# Mutating a nanobody against a Phaeomonas parva glutaredoxin domain-containing protein

Target, the Phaeomonas parva glutaredoxin domain-containing protein: MNSSSRTSSGTGRSHSDSATVSDAAAVIADTPVVVFSKSYCPYCRQAKATLESLGVHYAVVELDQVEGGRQMQREVAGIVGRSSVPAVFVGGNYVGGANDGGLGGVVPLARAGKLQGMLREAGAL

Starting nanobody, numbered sequentially along the chain: QVQLVESGGGLVQAGGSLRLSCAASGYTSSIAWMGWFRQAPGKEREGVAAMHVGVGVTLYADSVKGRFTISRDKGKNTVYLQMDSLKPEDTATYYCAAISARRSLNSPDHWGQGTQVTVSS

Modelled complex:
Amino acid sequence: MNSSSRTSSGTGRSHSDSATVSDAAAVIADTPVVVFSKSYCPYCRQAKATLESLGVHYAVVELDQVEGGRQMQREVAGIVGRSSVPAVFVGGNYVGGANDGGLGGVVPLARAGKLQGMLREAGAL
Amino acid sequence: QVQLVESGGGLVQAGGSLRLSCAASGYTSSIAWMGWFRQAPGKEREGVAAMHVGVGVTLYADSVKGRFTISRDKGKNTVYLQMDSLKPEDTATYYCAAISARRSLNSPDHWGQGTQVTVSS
């Protein structure tokens, strides 16, 4: 249950003014762990492998496979300031991709023992 | 309380199709995901497919991707599982599940009673 596709039902959100949350924001808010991914991306596989090694069950949005994936990638970029994949959210908070340098990303956070606490706080462990 | 009512299970030959339905009622406003789990005898219950109720993003287990399709009836909090190209290893009790916002996708807080799907070779 770690693959995803987006249905065309998201068209209803285009009628809203400034009060409507984006589709990406709604999934992020509702889901303890979500990875915005492209299915062919090695860094996305690394992020998934890191989460799997900790026993985490997460939602994956494969932006190259879902309907409206380019729009959703733009929505994520609007949230985090970049369009790169993977983009990982834990408890609604952006933690980076796979390894962004410093403590950015699931790999360095897991290595430092910090990711496990974030996951537990989000109810994913 | 959320109530989930499944239907559509049965006996089918390999290569055949079935469509499962799950109607949700009660206090459904907190439900973020709906989906399907299955449990074969002697095995752990496993996730099959899920759909984010508000956005419509779908998730599938690798073993069913390309063969199963989750969909919904937008006016009725009803999800469907179209199961095509069925194999004997798909034989299981199938459970509808609802998952409140911020819960783990593997820890649904509402379950249906289950419906048996049996695929004969």
């Amino acid at each position: 249950m770690n693959s995803s596709s987006r249905t065309s039902s998201g068209t209803g959100r285009s009628h809203s003014d400034s009060a409507t949350v984006s589709d990406a924001a709604a999934v992020i808010a509702d889901t303890p762990v979500v990875v915005f991914s492209k299915s062919y991306c090695p860094y996305c596989r690394q992020a998934k492998a890191t989460l799997e090694s900790l026993g985490v069950h997460y939602a994956v949005v494969e932006l190259d496979q879902v309907e409206g994936g380019r729009q959703m990638q733009r929505e994520v970029a609007g949230i985090v300031g970049r369009s790169s994949v993977p983009a990982v959210f834990v408890g609604g908070n952006y933690v980076g991709g796979a390894n962004d340098g410093g403590l950015g990303g699931v790999v360095p956070l897991a290595r430092a023992g910090k990711l496990q606490g974030m996951l537990r706080e989000a109810g994913a462990l | 309380q959320v109530q989930l009512v499944e239907s559509g299970g049965g006996l089918v030959q390999a290569g055949g199709s079935l469509r499962l339905s799950c109607a949700a009622s009660g206090y459904t406003s907190s439900i973020a995901w709906m989906g399907w789990f299955r449990q074969a005898p002697g095995k752990e219950r496993e996730g099959v497919a899920a759909m984010h109720v508000g956005v419509g993003v779908t998730l599938y287990a690798d073993s069913v991707k390309g063969r199963f399709t989750i969909s919904r009836d937008k006016g009725k909090n009803t999800v469907y599982l179209q199961m095509d190209s069925l194999k004997p290893e798909d034989t299981a009790t199938y459970y509808c599940a609802a998952i409140s916002a911020r819960r783990s996708l593997n820890s649904p807080d509402h379950w249906g009673q289950g419906t048996q799907v049996t695929v004969s070779s």

Every structure and binding effect described here was computed, not measured.

## 1. L59→F

Binder L59, in CDR2, lay against target M1, S3 and A59. The phenylalanine variant was predicted to underperform the starting baseline by far. It had no reliable docked position, perhaps because a rigid ring did not fit leucine's space.

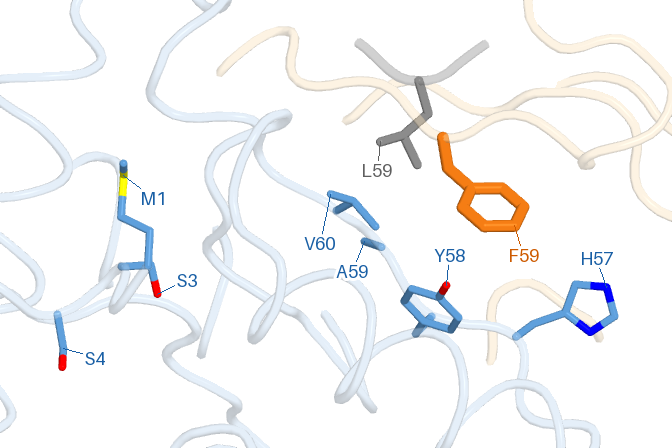
L59→F near target M1, S3 and A59, with the old side chain gray, the new one orange and target residues blue. Here and below, any dashes link polar atoms that lie close in one sampled model; the text counts only contacts that most of the models share.

## 2. W33→Q/T58→V

In CDR1, W33 hydrogen-bonded to target T31 and rested on target A59, while CDR2's T58 grazed target S3 through T7. Introducing both mutations lowered predicted binding sharply, leaving no convincing complex. Losing the indole was a plausible cause, though the pair was not separated.

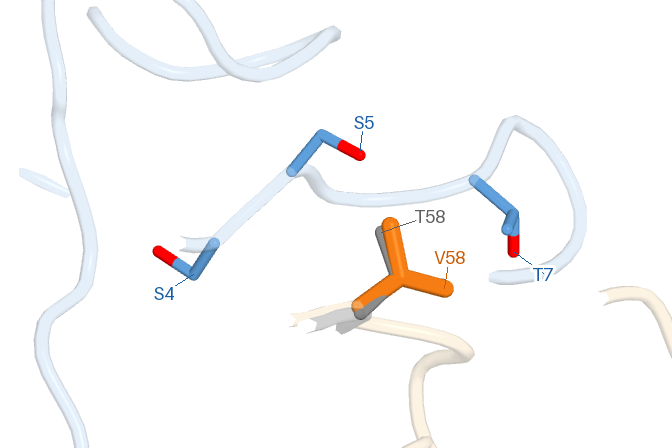
T58→V near target S4, S5 and T7, with the variant overlaid on the earlier pose.

## 3. A101→K/S104→L

In CDR3, A101 contacted target D30, and S104 skimmed target P32, H57 and G123. For this pair, predicted binding was higher, making it the baseline.

K101 sat against D30, where opposite charges may have helped, and L104 met target P32 and A124. The pose moved, separating binder W33 and L105 from target A59, and binder L59 from target M1.

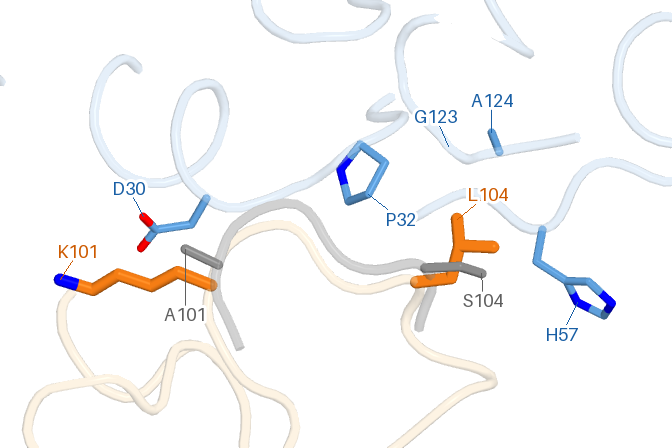
A101→K/S104→L with target D30, P32 and A124.

## 4. W33→L

Binder W33 still hydrogen-bonded to target T31. With leucine there, the design was predicted to fall far short of the baseline. No dependable pose emerged, suggesting that hydrophobicity alone could not replace the indole's breadth and hydrogen-bond donor.

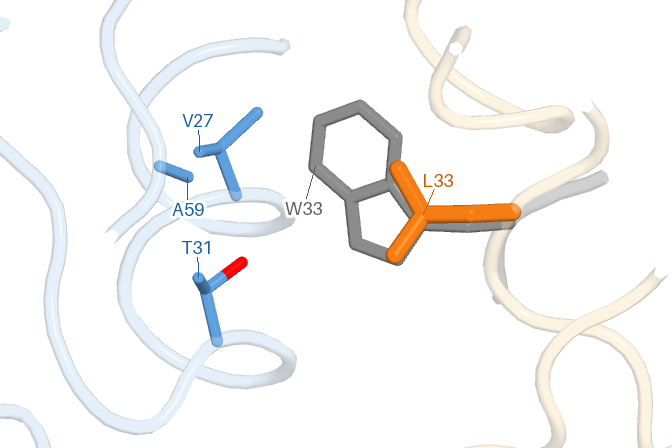
W33→L beside target V27, T31 and A59.

## 5. R103→F/L104→F

CDR3's R103 brushed target D30 and P32, and L104 leaned on target P32 and A124. Introducing two phenylalanines greatly reduced predicted binding. The binder could not be placed with confidence; the rings may have crowded the loop, or the lost positive charge may have mattered.

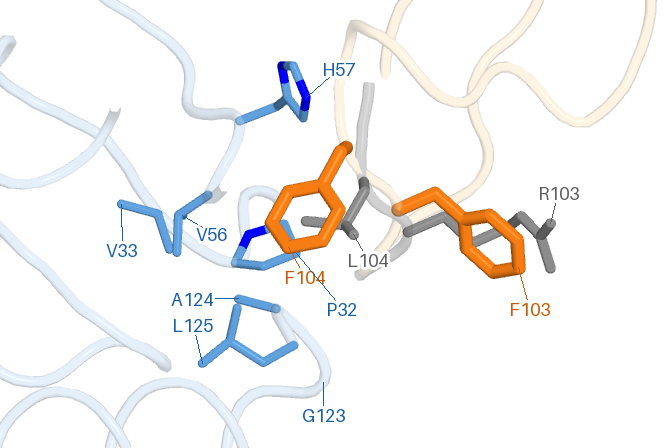
R103→F/L104→F near target P32, H57 and A124.

## 6. L104→E

Binder L104 made nonpolar contact with target P32 and A124. For glutamate here, predicted binding was lower. E104 lay against target H57 instead, and binder W33 and L105 regained target A59. Those gains apparently did not offset putting a carboxylate beside a largely nonpolar patch.

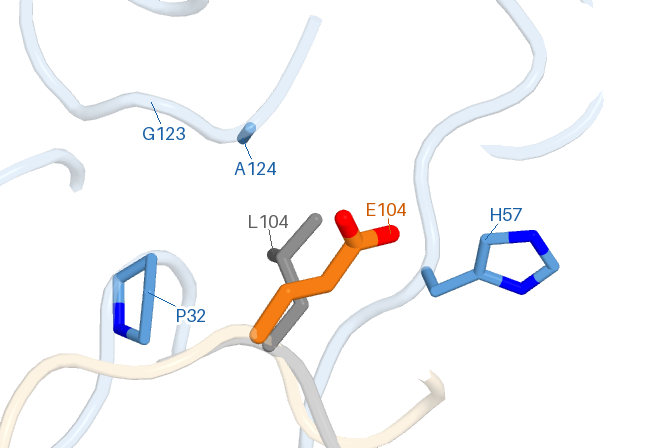
L104→E among target P32, H57 and A124.

## 7. K101→H/L104→T

Binder K101 touched target D30, and L104 touched target P32 and A124. The double mutant was predicted to trail the baseline badly and had no trustworthy pose. Histidine, shorter and mostly neutral, probably suited the aspartate less well, but threonine could also have contributed.

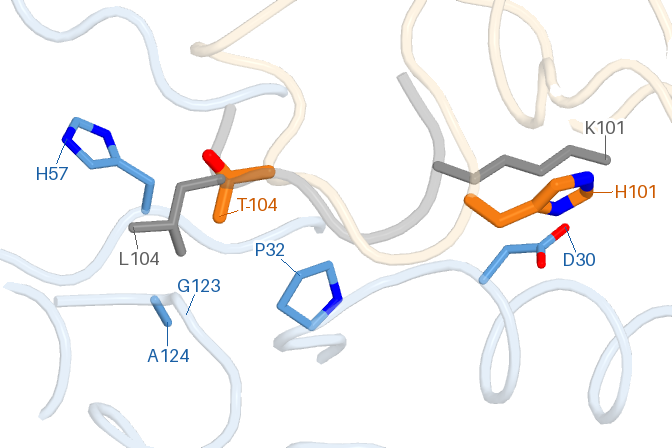
K101→H/L104→T with target D30, P32 and A124.

## 8. V57→A/K101→S

CDR2's V57 nestled against target V61 and M72, while K101 met target D30. Introducing the smaller residues cut predicted binding steeply, and no clear docking remained. The loss of hydrophobic bulk, positive charge or both could have been responsible.

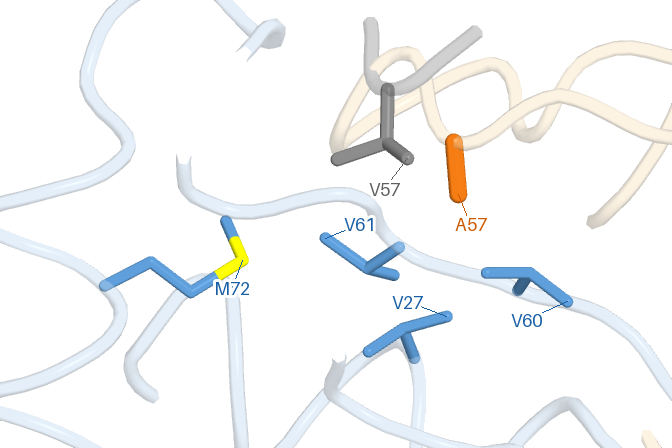
V57→A near target V61 and M72.

## 9. R102→S/N106→V

In CDR3, R102 shared a backbone hydrogen bond with target D30, and N106 touched and hydrogen-bonded to target H57. For this variant, predicted binding was much lower, with no credible pose. Serine retained the backbone groups but dropped a charge, and valine lacked asparagine's polar amide; either might have mattered.

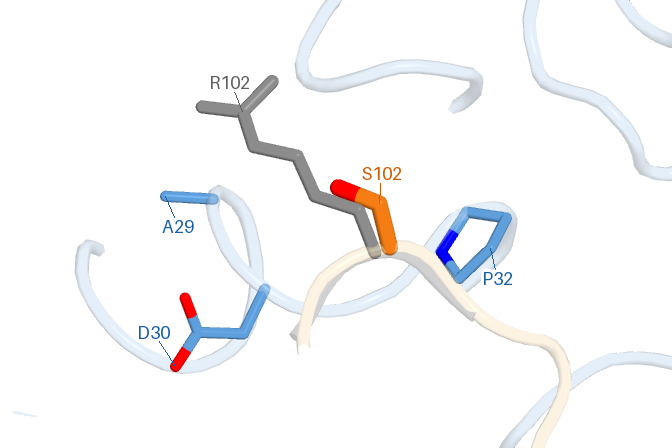
R102→S beside target A29, D30 and P32.

## 10. T58→S/L104→S

Binder T58 only grazed target V66, while L104 rested on target P32 and A124. The two serines were predicted to outperform the baseline, and both were carried forward.

S58 formed hydrogen bonds with the backbone of target S5. The restored S104 made only light contact, while binder W33 and L105 returned to target A59. A smaller residue at 104 may have let that face settle, though neither mutation was isolated.

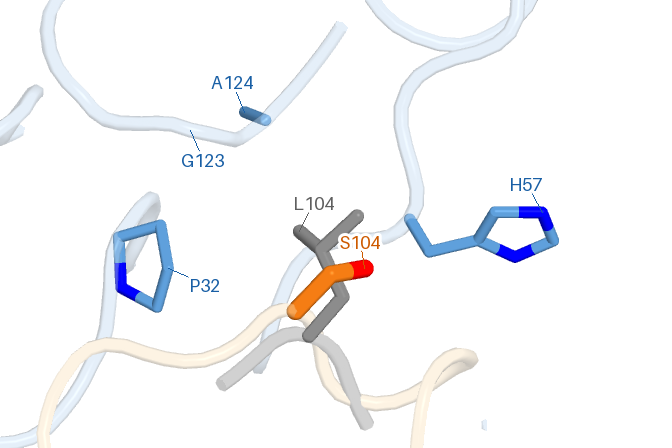
L104→S near target P32, H57 and G123.

## 11. S58→L/K101→H

Binder S58 hydrogen-bonded to target S5, and K101 contacted target D30. Introducing this pair weakened predicted binding drastically and left the pose uncertain. Histidine at 101 had now appeared in two poor variants, casting suspicion on it without clearing leucine.

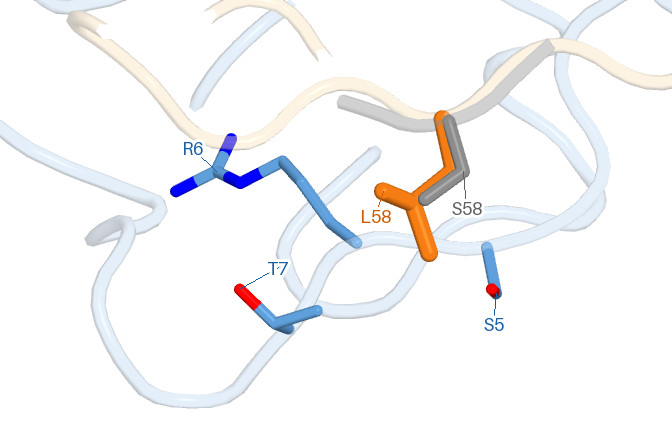
S58→L near target S5, R6 and T7, with the variant overlaid on the earlier pose.

## 12. S58→A/K101→Q

The starting contacts were again binder S58 with target S5 and binder K101 with target D30. For this combination, predicted binding was far lower.

In a shifted pose, A58 just brushed target V66, Q101 hardly reached D30, and binder W33 and L105 left target A59. Neutral glutamine may have held the aspartate poorly, but this variant alone could not assign blame.

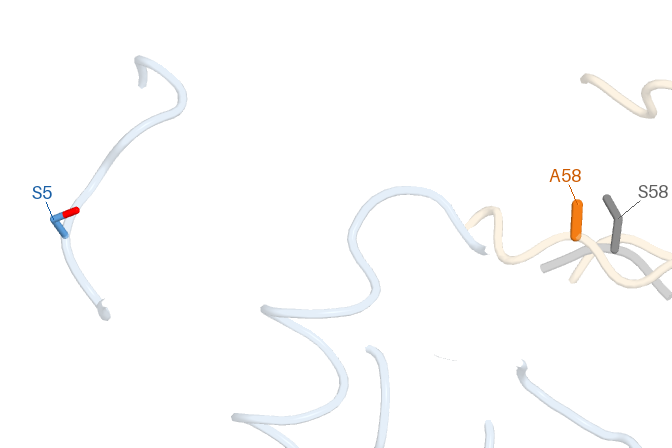
S58→A beside target S5.

## 13. S58→T/N106→R

Binder S58 bonded to the backbone of target S5, and N106 to target H57. The variant was predicted to underperform the baseline.

T58 kept its predecessor's bonds, added another to S5 and touched target T7, which also gained a bond to binder G56's backbone. R106 touched H57 without a hydrogen bond. Arginine may have fitted poorly; in any case, extra contacts with the target's N-terminal stretch did not yield a better design.

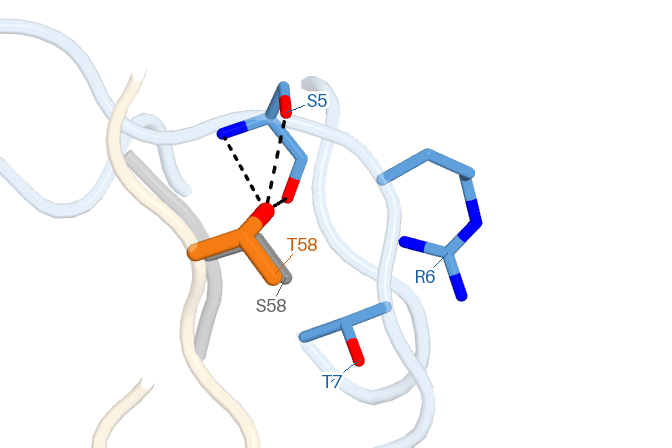
S58→T with target S5, R6 and T7.

## 14. S58→A

Binder S58 was hydrogen-bonded to target S5. Introducing alanine alone raised predicted binding, and this became the baseline.

A58 had no persistent target contact, but the pose adjusted and binder L105 gained target Y58. Releasing the probably flexible N-terminal stretch may have allowed better seating. The result also pointed to K101→Q as the liability in variant 12.

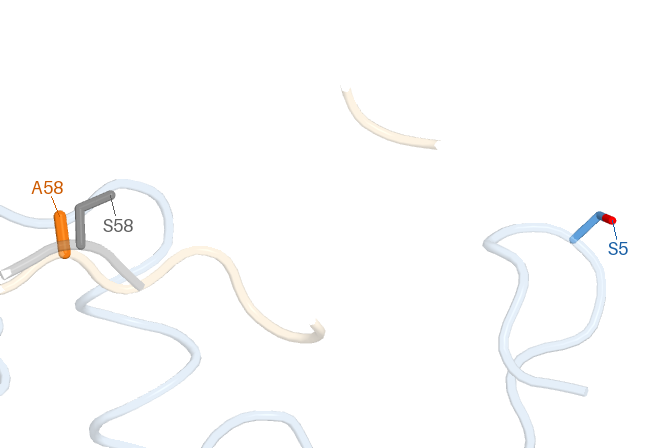
S58→A next to target S5.

## 15. R103→N

Binder R103 made only glancing contact with target D30 and P32. For asparagine here, predicted binding was much lower.

N103 grazed the same residues, but the pose moved. Binder W33 lost its packing on target T31 and A59, and binder L59 left target V60, although binder V57 gained target M72. Local contacts did not explain this; arginine may have supplied longer-range attraction or shaped the loop.

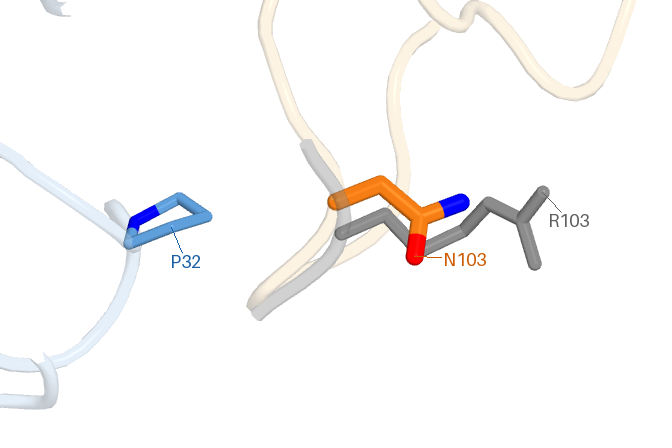
R103→N beside target P32.

## 16. L105→G/N106→Y

CDR3's L105 lay across target Y58 and A59, and N106 against target H57. The pair was predicted to perform far below the baseline.

The binder docked differently, with G105 forming a backbone hydrogen bond to target G123 and Y106 contacting target T31, H57 and Y58. Removing a hydrophobic anchor while adding a neighboring ring plausibly disrupted the original fit.

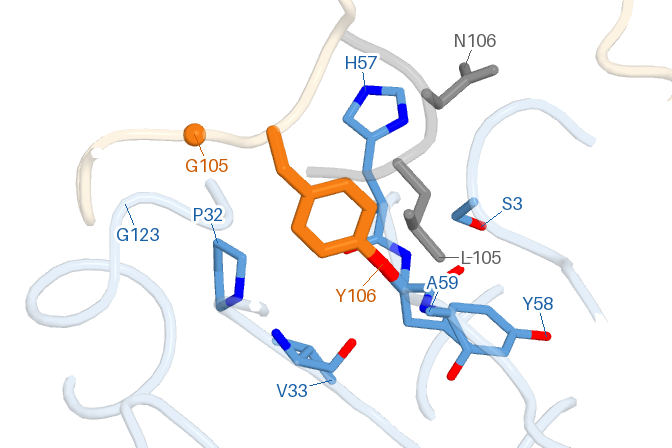
L105→G/N106→Y near target H57, Y58 and G123, with the old binder overlaid on the new pose.

## 17. S104→G

Binder S104 skimmed target P32, H57 and G123. Introducing glycine left predicted binding about the same, so the baseline kept serine.

G104 still brushed P32 and G123. With a shift in pose, binder L59 traded target V60 for S3, and binder L105 gained target H57. The serine side chain apparently contributed little.

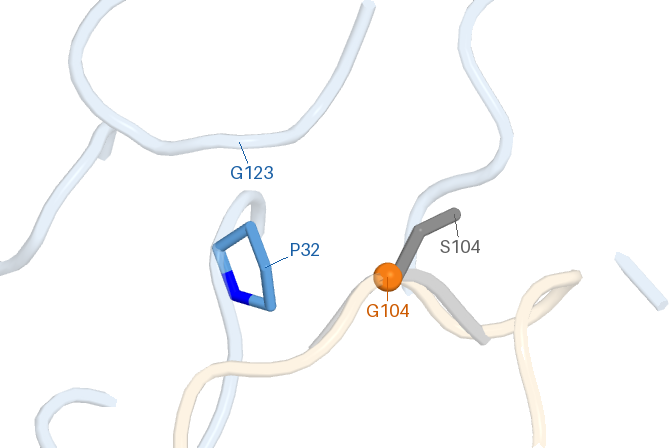
S104→G near target P32 and G123, with the old binder overlaid on the new pose.

## 18. K101→G/S104→G

Binder K101 sat against target D30, while S104 lightly touched target P32, H57 and G123. For the double glycine, predicted binding was far lower, with no reliable pose. Since S104→G alone was tolerated, losing lysine was the likely cause, though two glycines together may also have loosened CDR3.

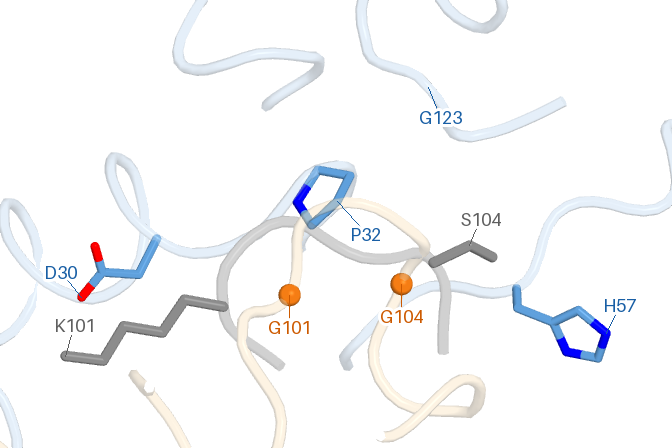
K101→G/S104→G with target D30, P32 and H57.

## What the predictions favor

The best design was variant 14, carrying T58→A/A101→K and predicted to bind far better than the start.

Final sequence: QVQLVESGGGLVQAGGSLRLSCAASGYTSSIAWMGWFRQAPGKEREGVAAMHVGVGVALYADSVKGRFTISRDKGKNTVYLQMDSLKPEDTATYYCAAISKRRSLNSPDHWGQGTQVTVSS

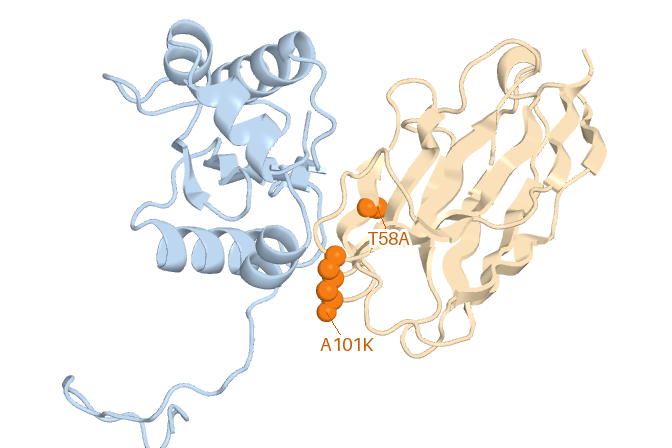
The final complex, with the target pale blue, the binder pale orange and side chains differing from the start as orange spheres.

In the confidently modelled interface, target D30 was the hub, touched by binder A32, H52 and K101 and hydrogen-bonded by H52 and the R102 backbone. The predictions favored positive charge nearby: every variant replacing K101 or R103 fared much worse.

Beside that hub, they favored tryptophan at binder 33, bonding to target T31 and covering target A59. Aliphatic binder residues supplied most remaining contacts: V55 on target D23 and V27, V57 on target V61, L59 on target A59 and V60, and L105 on target Y58 and A59. Binder N106 rested on target H57, and no variant replacing it helped, though it was never changed alone.

Small residues suited binder 58 and 104, with alanine preferred over serine at 58 and serine or glycine acceptable at 104. The predictions argued against phenylalanine at 59, glutamate at 104, and chasing hydrogen bonds to the target's N-terminal stretch.